Researcher: The target is an alkylhydroperoxidase from Roseovarius sp. TE539: MVDDERETRCPLTVDVDHLLAEMRTVYPAGLPNLFRTLKGNPAVLSAFLALDSELEAHGRLSPAERLLVGLITAEHVECGYCQAALSKEAVEAGTPEPIVEALLDRGLPNDDRARTLAQAARRILELHGRLPSSEIAHLERRGLDEASLLEIIAVVGEFTIATYANHLKRTRLDPEYRSTPAARPPQP

The starting design is a 66-residue minibinder: MREFRDEDLERAAAFLASLSPEDLEELRRSFGRHYAMRLYLENPGKSWREIEAMVRAAIRAARAAR

A model of the two together, with the target as the first chain:
């Protein structure tokens, strides 16, 4: 792609910033730049969209719960881009900030459902799905039946695609997600 | 699989922004919000205008079935 040297005042300042703001009202954080990365292989983009759409329309987890599993996956993969985007999306979807903060600190949140999701997702990631039967039974008693665990695995897969693709292409945050650095440095 | 350009992403976003909140919620609940992009990729002979019409019709049908 030829650069835009013809205009020092970038269309990104006027048109693209407005487009990204509009896209954010209808797309979760980070998805527009992820799609720009994935479209380099349309079959991959198509597969990602199908997976995300089926979980949104027919999944057992709520949208907020899927964002939390995605955030845990991004934290595990150490994708700073995805952690920042998913943290903002989780708060905007109604997840209290202390829950998001606990997850980012690799802790257990003080909310029973979020804690159970975090335990399930982290153990699935750590054990590569090989959960002991006692843990599966325990998670079921806490409200995560086998069908829900399969969905957590699907969400982990979805965000593994997203985080790995972002790492490969060094995807940058959309401008409205480039928050001022907090006093605490971001994770590597 | 059909090429997907930045202009197509812009068109998909504009389409979603044009939906009423009720239609957007029905879209998300019945098909997922990426449905127009999925149909576009899967139907290389159809224009965005045709895809948008298909999605609006699908939303109406899903709402009527509730």
């Amino acid at each position: 792609m030829v650069d835009d040297e013809r205009e020092t005042r970038c269309p990104l300042t006027v048109d693209v910033d407005h487009l990204l703001a509009e896209m954010r009202t209808v797309y979760p954080a980070g998805l527009p730049n992820l799609f720009r990365t994935l479209k380099g292989n349309p079959a991959v983009l198509s597969a990602f969209l199908a997976l995300d759409s089926e979980l949104e329309a027919h999944g057992r987890l709520s949208p907020a719960e899927r964002l939390l599993v995605g955030l845990i996956t991004a934290e595990h993969v150490e994708c700073g881009y995805c952690q920042a985007a998913l943290s903002k999306e989780a708060v905007e979807a109604g997840t209290p900030e202390p829950i998001v903060e606990a997850l980012l600190d690799r802790g257990l949140p003080n909310d029973d459902r979020a804690r159970t999701l975090a335990q399930a997702a982290r153990r699935i990631l750590e054990l590569h799905g090989r959960l002991p039967s006692s843990e599966i039974a325990h998670l079921e008693r806490r409200g995560l039946d086998e069908a829900s665990l399969l969905e957590i695995i699907a969400v982990v897969g979805e965000f593994t695609i997203a985080t790995y693709a972002n790492h490969l292409k060094r995807t940058r945050l959309d401008p409205e997600y480039r928050s001022t650095p907090a006093a605490r440095p971001p994770q590597p | 699989m059909r090429e997907f350009r930045d202009e197509d992403l812009e068109r998909a976003a504009a389409f979603l922004a044009s939906l009423s909140p009720e239609d957007l919620e029905e879209l998300r609940r019945s098909f997922g919000r990426h449905y127009a992009m999925r149909l576009y990729l899967e139907n290389p002979g159809k224009s965005w205008r045709e895809i948008e019409a298909m999605v609006r019709a699908a939303i109406r049908a899903a709402r009527a079935a509730r």

Where do they meet?

Modeller: On a mostly helical surface, where target residues Y27, F35, L45 and L49 form a hydrophobic patch, bordered by basic R36 and K39 and acidic E22, D52 and E56. Every structure and effect on binding here is computed, not measured.

Researcher: Is predicted binding up, down or flat after the binder mutations F4M+A14R+H34G?

Modeller: Far up, making this the current lead. Binder M4 keeps the phenylalanine's contacts with target K39 and L45, and R14 adds a salt bridge to target E22. G34 gives up the histidine's packing on target Y27, F35 and L49 and its hydrogen bond to D52. Glycine may let the third helix sit more comfortably, though the three effects can't be separated.

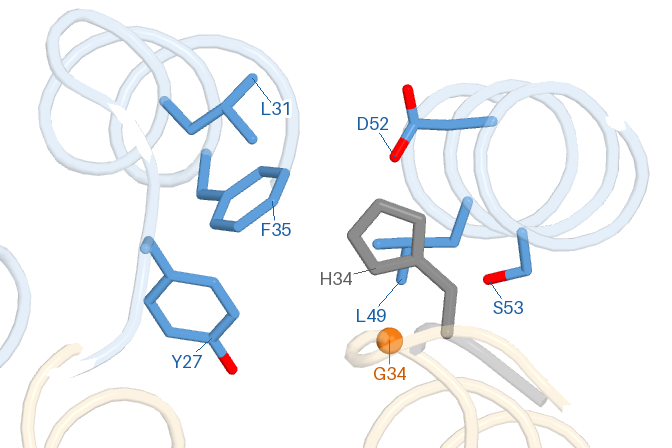
H34G beside target Y27, F35, L49 and D52, with the old side chain gray, the new one orange and target residues blue. Only one of the repeated predictions is pictured each time, with dashes for its possible hydrogen bonds; the text goes by what most predictions agree on, which may be fewer bonds.

Researcher: Is R38I+E42R+A58D predicted to bind worse than the current lead?

Modeller: No, better, and it takes over. In the third helix, binder I38 loses the arginine's salt bridge to target E54 but still packs against L49 and A50, nonpolar neighbours that plausibly suit a compact hydrocarbon. Binder R42 hydrogen-bonds to target S46, which the glutamate only grazed. Position 58 has no stable contact either way.

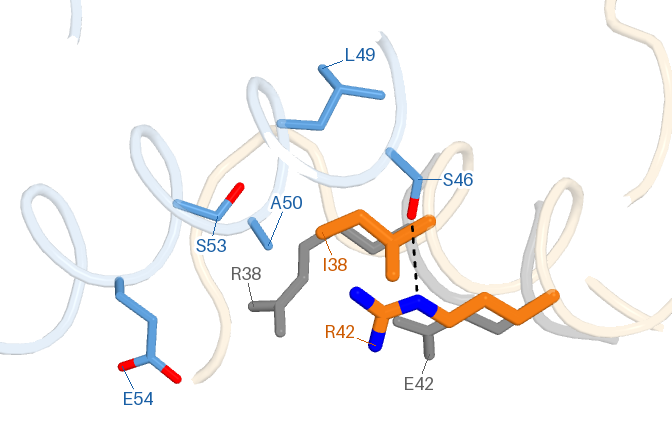
R38I and E42R near target S46, L49, A50 and E54.

Researcher: Would you class E10A+R14E+R33L as affinity-enhancing, affinity-reducing or neutral?

Modeller: Strongly affinity-reducing, by prediction. Leucine at binder loop position 33 cannot make the arginine's salt bridges to target D52 and E56 or its hydrogen bond to the V26 backbone, a likely cost. Binder A10 gains packing on target V16 and L19, while position 14 has no lasting contact in either design.

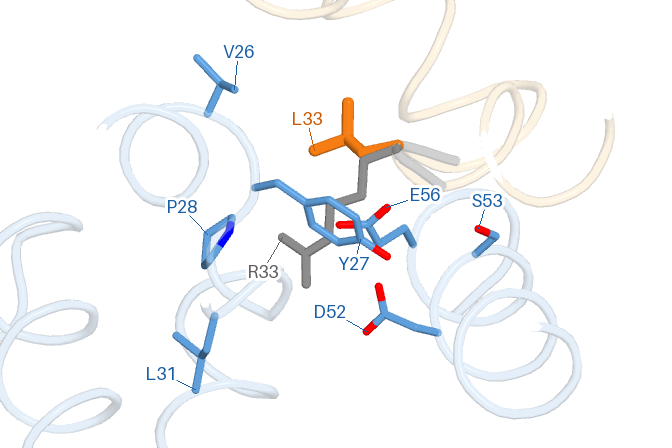
R33L among target V26, Y27, D52 and E56.

Researcher: Is modelled binding worse or better with A13N+R33V+G34W?

Modeller: Worse, and the pose moves. Binder N13 hydrogen-bonds to the backbone of target Y27, and W34 packs into the hydrophobic patch and bonds to D52. But V33 loses the arginine's polar network, and binder M37 leaves target Y27. The bulky tryptophan may be displacing its neighbours.

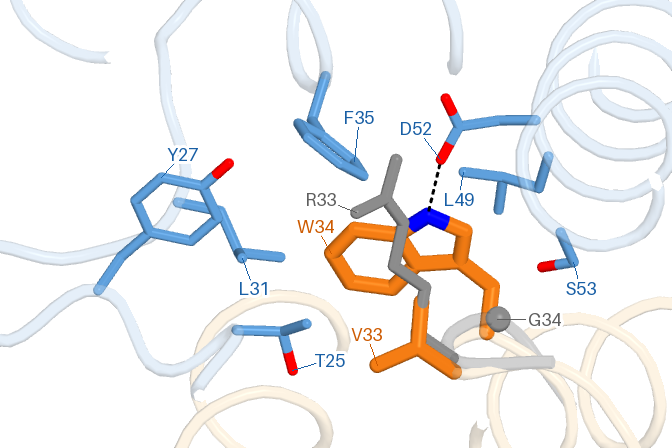
R33V and G34W near target Y27, F35, L49 and D52, with the old binder laid onto the new pose.

Researcher: How do the predictions categorise R2F+E10T+F31H?

Modeller: As affinity-reducing. All three binder positions only brush the target, before and after. Binder R33 loses packing on target V26 and Y27, while R14 recovers its bridge to target E22. These changes offer no clear explanation.

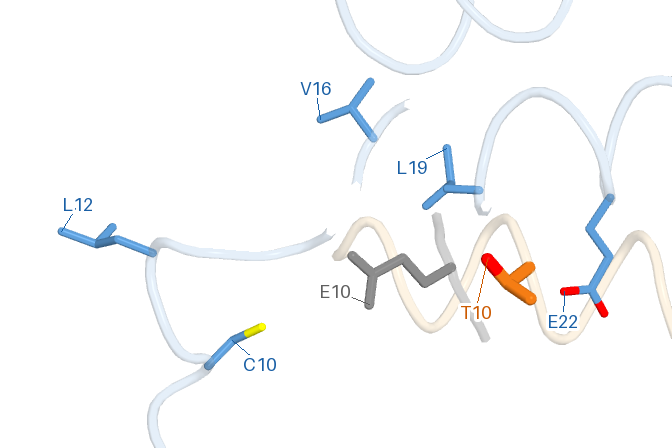
E10T near target L19 and E22.

Researcher: What does L9A+E10K+R14K do to predicted affinity?

Modeller: It reduces it sharply, leaving no reliable pose. Binder L9, in the first helix, rests against target F35, R36 and K39, and alanine is probably too short to fill that space. The lysines replace residues with little contact but could also contribute.

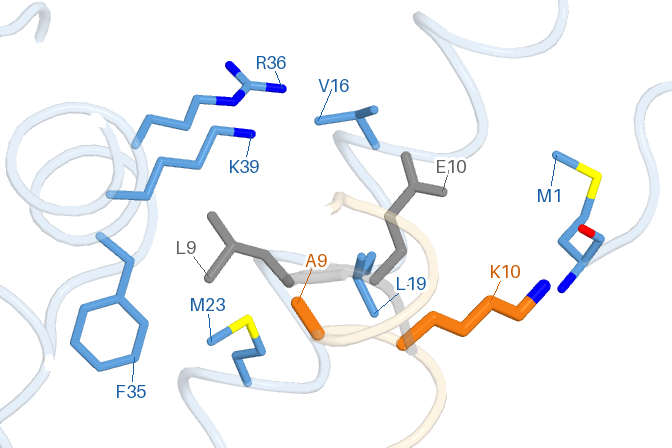
L9A and E10K near target L19, F35, R36 and K39.

Researcher: Up, down or flat for L9M+F31A+G32D?

Modeller: Far down in the prediction, with the binder's placement uncertain. Methionine may fit against target F35 less snugly than leucine. Binder F31 and G32 only skim the target, but losing an aromatic ring could loosen the fold, and D32 puts an acid near target E56.

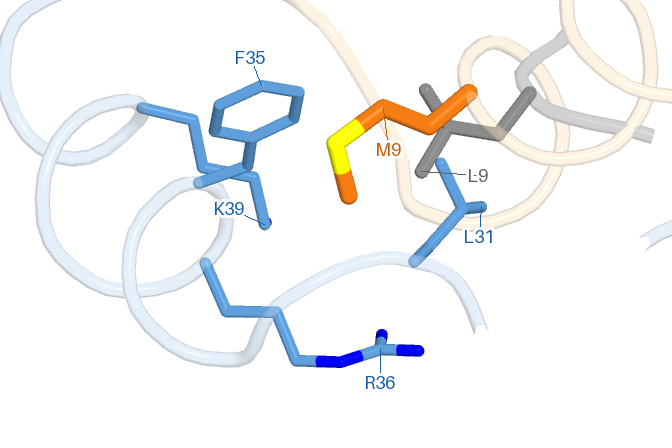
L9M beside target F35, R36 and K39.

Researcher: Is L24F+A36P expected to bind worse than the current lead?

Modeller: No, better, so both mutations carry forward. In the second helix, binder F24 touches target V26 less than leucine did, and position 36 makes no stable contact before or after. The first helix gains packing on target L19, E22 and M23, while binder R33 loses its bridge to target D52. The gain may be indirect, as the mutated residues' own contacts don't account for it.

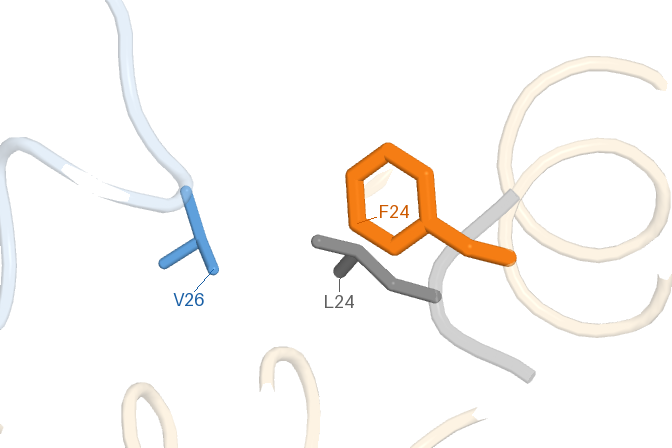
L24F beside target V26.

Researcher: How would you classify R2K+R5M+G34H?

Modeller: As strongly affinity-reducing in the model. Binder positions 2 and 5 stay peripheral. H34 regains its packing on the patch and its hydrogen bond to target D52, but binder L9 trades target R36 and K39 for Y27 and P32. As with tryptophan, filling position 34 seems to disturb packing elsewhere.

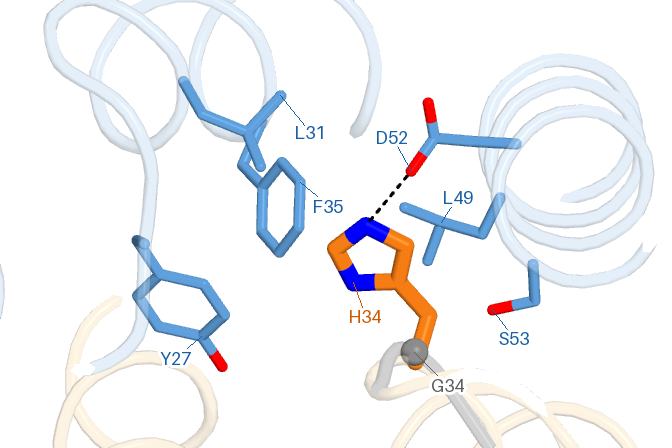
G34H against target Y27, F35, L49 and D52.

Researcher: Is predicted binding worse or better with M4F+G34H+I38R?

Modeller: Much worse, and no dependable pose emerges. Three starting residues return where the current lead has binder M4 against target K39 and L45, G34 backbone-bonded to target S53, and I38 against target L49 and A50. Crowding at 34 would fit the earlier candidates, but it isn't isolated here.

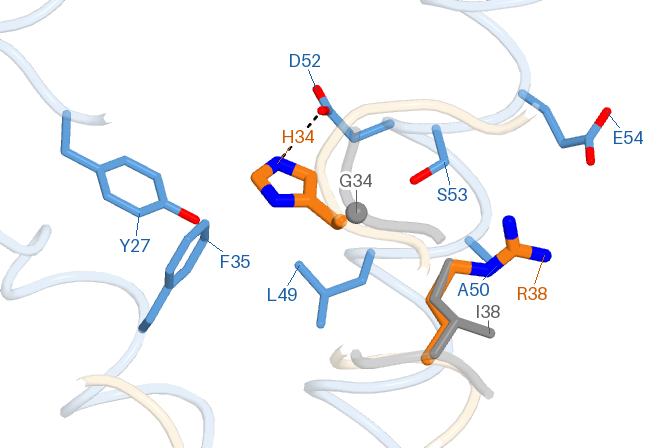
G34H and I38R near target F35, L49, A50 and S53.

Researcher: Which category does D6K+F24W+L41I fall into?

Modeller: Predicted affinity-reducing, by a wide margin, with a shifted pose. Binder D6 formed salt bridges with target R36 and K39. Lysine loses both and brings a like charge, the likeliest cause. Binder W24 packs on target V26, and I41 keeps the leucine's contacts with target P42, L45 and S46.

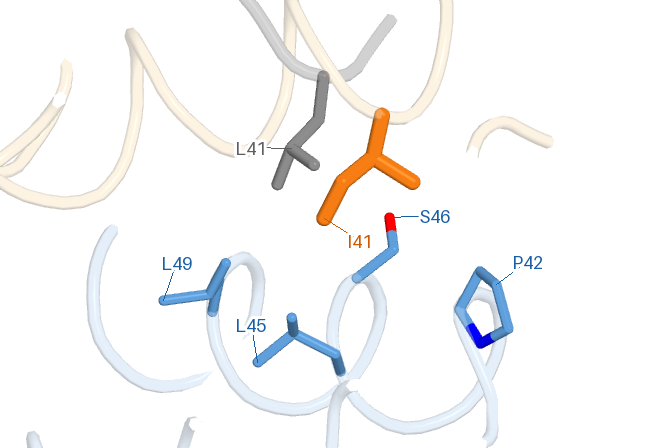
L41I against target P42, L45 and S46.

Researcher: What does S30N+M37L+I38R do to modelled affinity?

Modeller: It lowers it greatly, and the pose becomes unreliable. Binder M37 spans target Y27, F35 and L49, which branched leucine may not manage, and R38 returns a charge beside target L49 and A50. Binder S30 bonds to target H58 through backbone, so asparagine's effect is unclear.

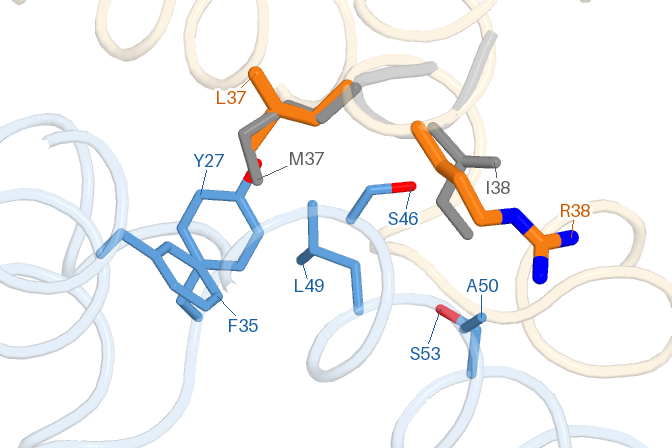
M37L and I38R near target Y27, F35, L49 and A50, with the variant laid onto the earlier design's pose.

Researcher: Does computed binding go up, down or stay flat with R5S+E10D+R28K?

Modeller: Far down. Binder S5 still grazes target K39, and K28 still packs on target E56. Binder D10 leaves target L19 and E22 for a salt bridge with R36. That looks attractive, but the pose shifts and binder L9 loses target M23, so the bridge may come at the expense of overall fit.

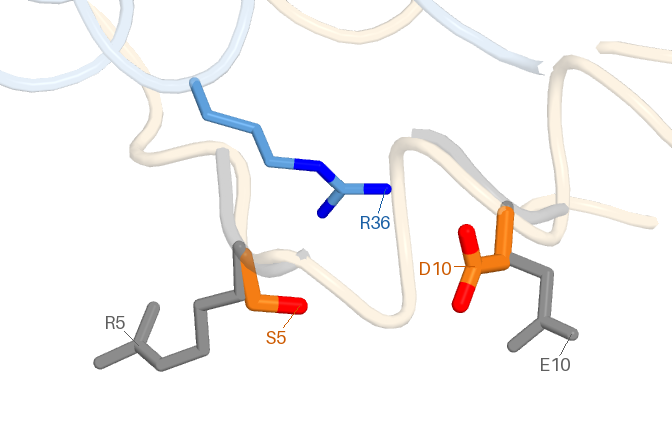
E10D and R5S with target R36, the old binder laid onto the new pose.

Researcher: Is R33L+I38Q predicted to be worse than the current lead?

Modeller: Yes, far worse, with no trustworthy pose. Binder L33 cannot supply the arginine's salt bridge to target E56 or its hydrogen bond to the V26 backbone. Binder Q38 puts a polar amide where isoleucine met target L49 and A50. Either could be responsible.

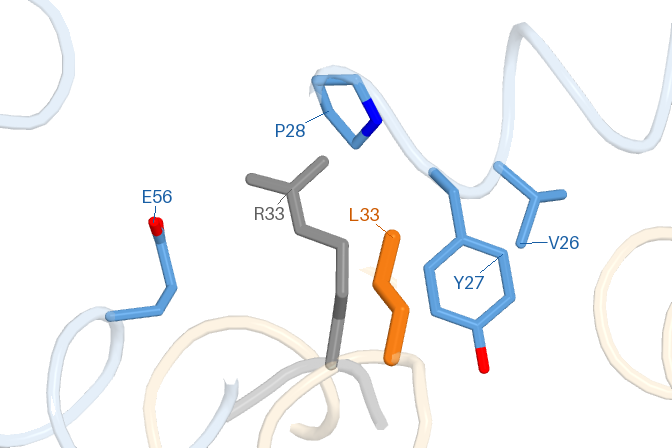
R33L near target V26, Y27, P28 and E56.

Researcher: Enhancing, reducing or neutral for A12L+G32D+M37V?

Modeller: Heavily reducing, the model predicts, and it cannot place the binder with confidence. Binder V37 probably lacks methionine's reach into the patch. Binder L12 adds bulk where alanine just brushed target Y27, and D32 again risks repelling target E56.

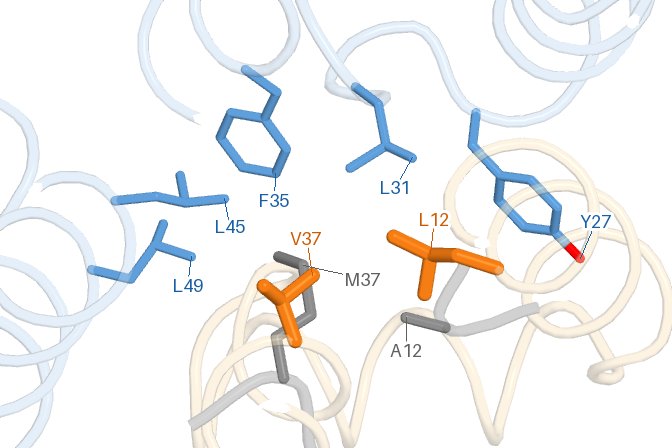
M37V and A12L near target Y27, F35 and L49.

Researcher: Worse or better with D6E+E10M+L16Y?

Modeller: Predicted to be worse. Binder E6 keeps both salt bridges to target R36 and K39. Binder M10 removes a like charge near target E22 and packs on H18 and L19, while Y16 keeps target V26 but swaps Y27 for M23. Binder L9 loses target M23 and S30 its bond to target H58, though no single cause stands out.

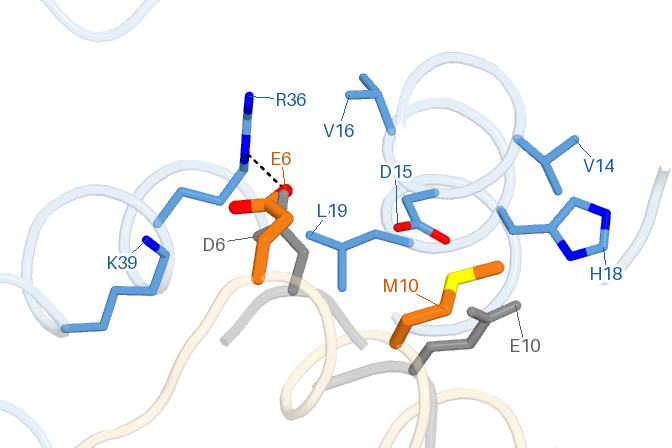
E10M and D6E near target H18, L19, R36 and K39.

Researcher: Which design comes out best overall?

Modeller: The one carrying F4M+A14R+L24F+H34G+A36P+R38I+E42R+A58D, which has a confidently modelled interface and is predicted to bind far better than the start: MREMRDEDLERAARFLASLSPEDFEELRRSFGRGYPMILYLRNPGKSWREIEAMVRADIRAARAAR

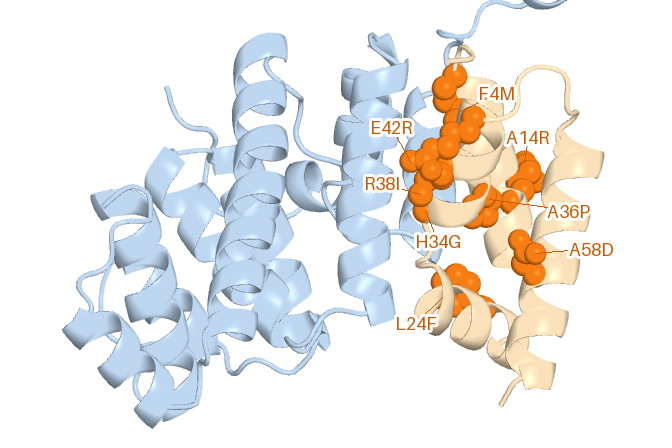
The final complex, with the target pale blue, the binder pale orange and side chains that differ from the start as orange spheres.

Researcher: What does this target want from a binder?

Modeller: Every candidate combines mutations, so lessons about single positions are inferences. The predictions favor hydrophobic binder residues across the patch and its edges: L9 on target F35, M37 on Y27, F35 and L49, I38 on L49 and A50, and M4 and L41 on L45. Around these they favor matched charges, with an acid at binder position 6 for target R36 and K39 and arginine at 33 for target E56. Binder R14's bridge to target E22 is less consistent.

They also favor glycine at binder position 34, even though larger residues there touch more of the target. On the binder, they argue against reversing the charge at 6, replacing L9, R33 or M37, and putting an acid at 32 or a polar side chain at 38.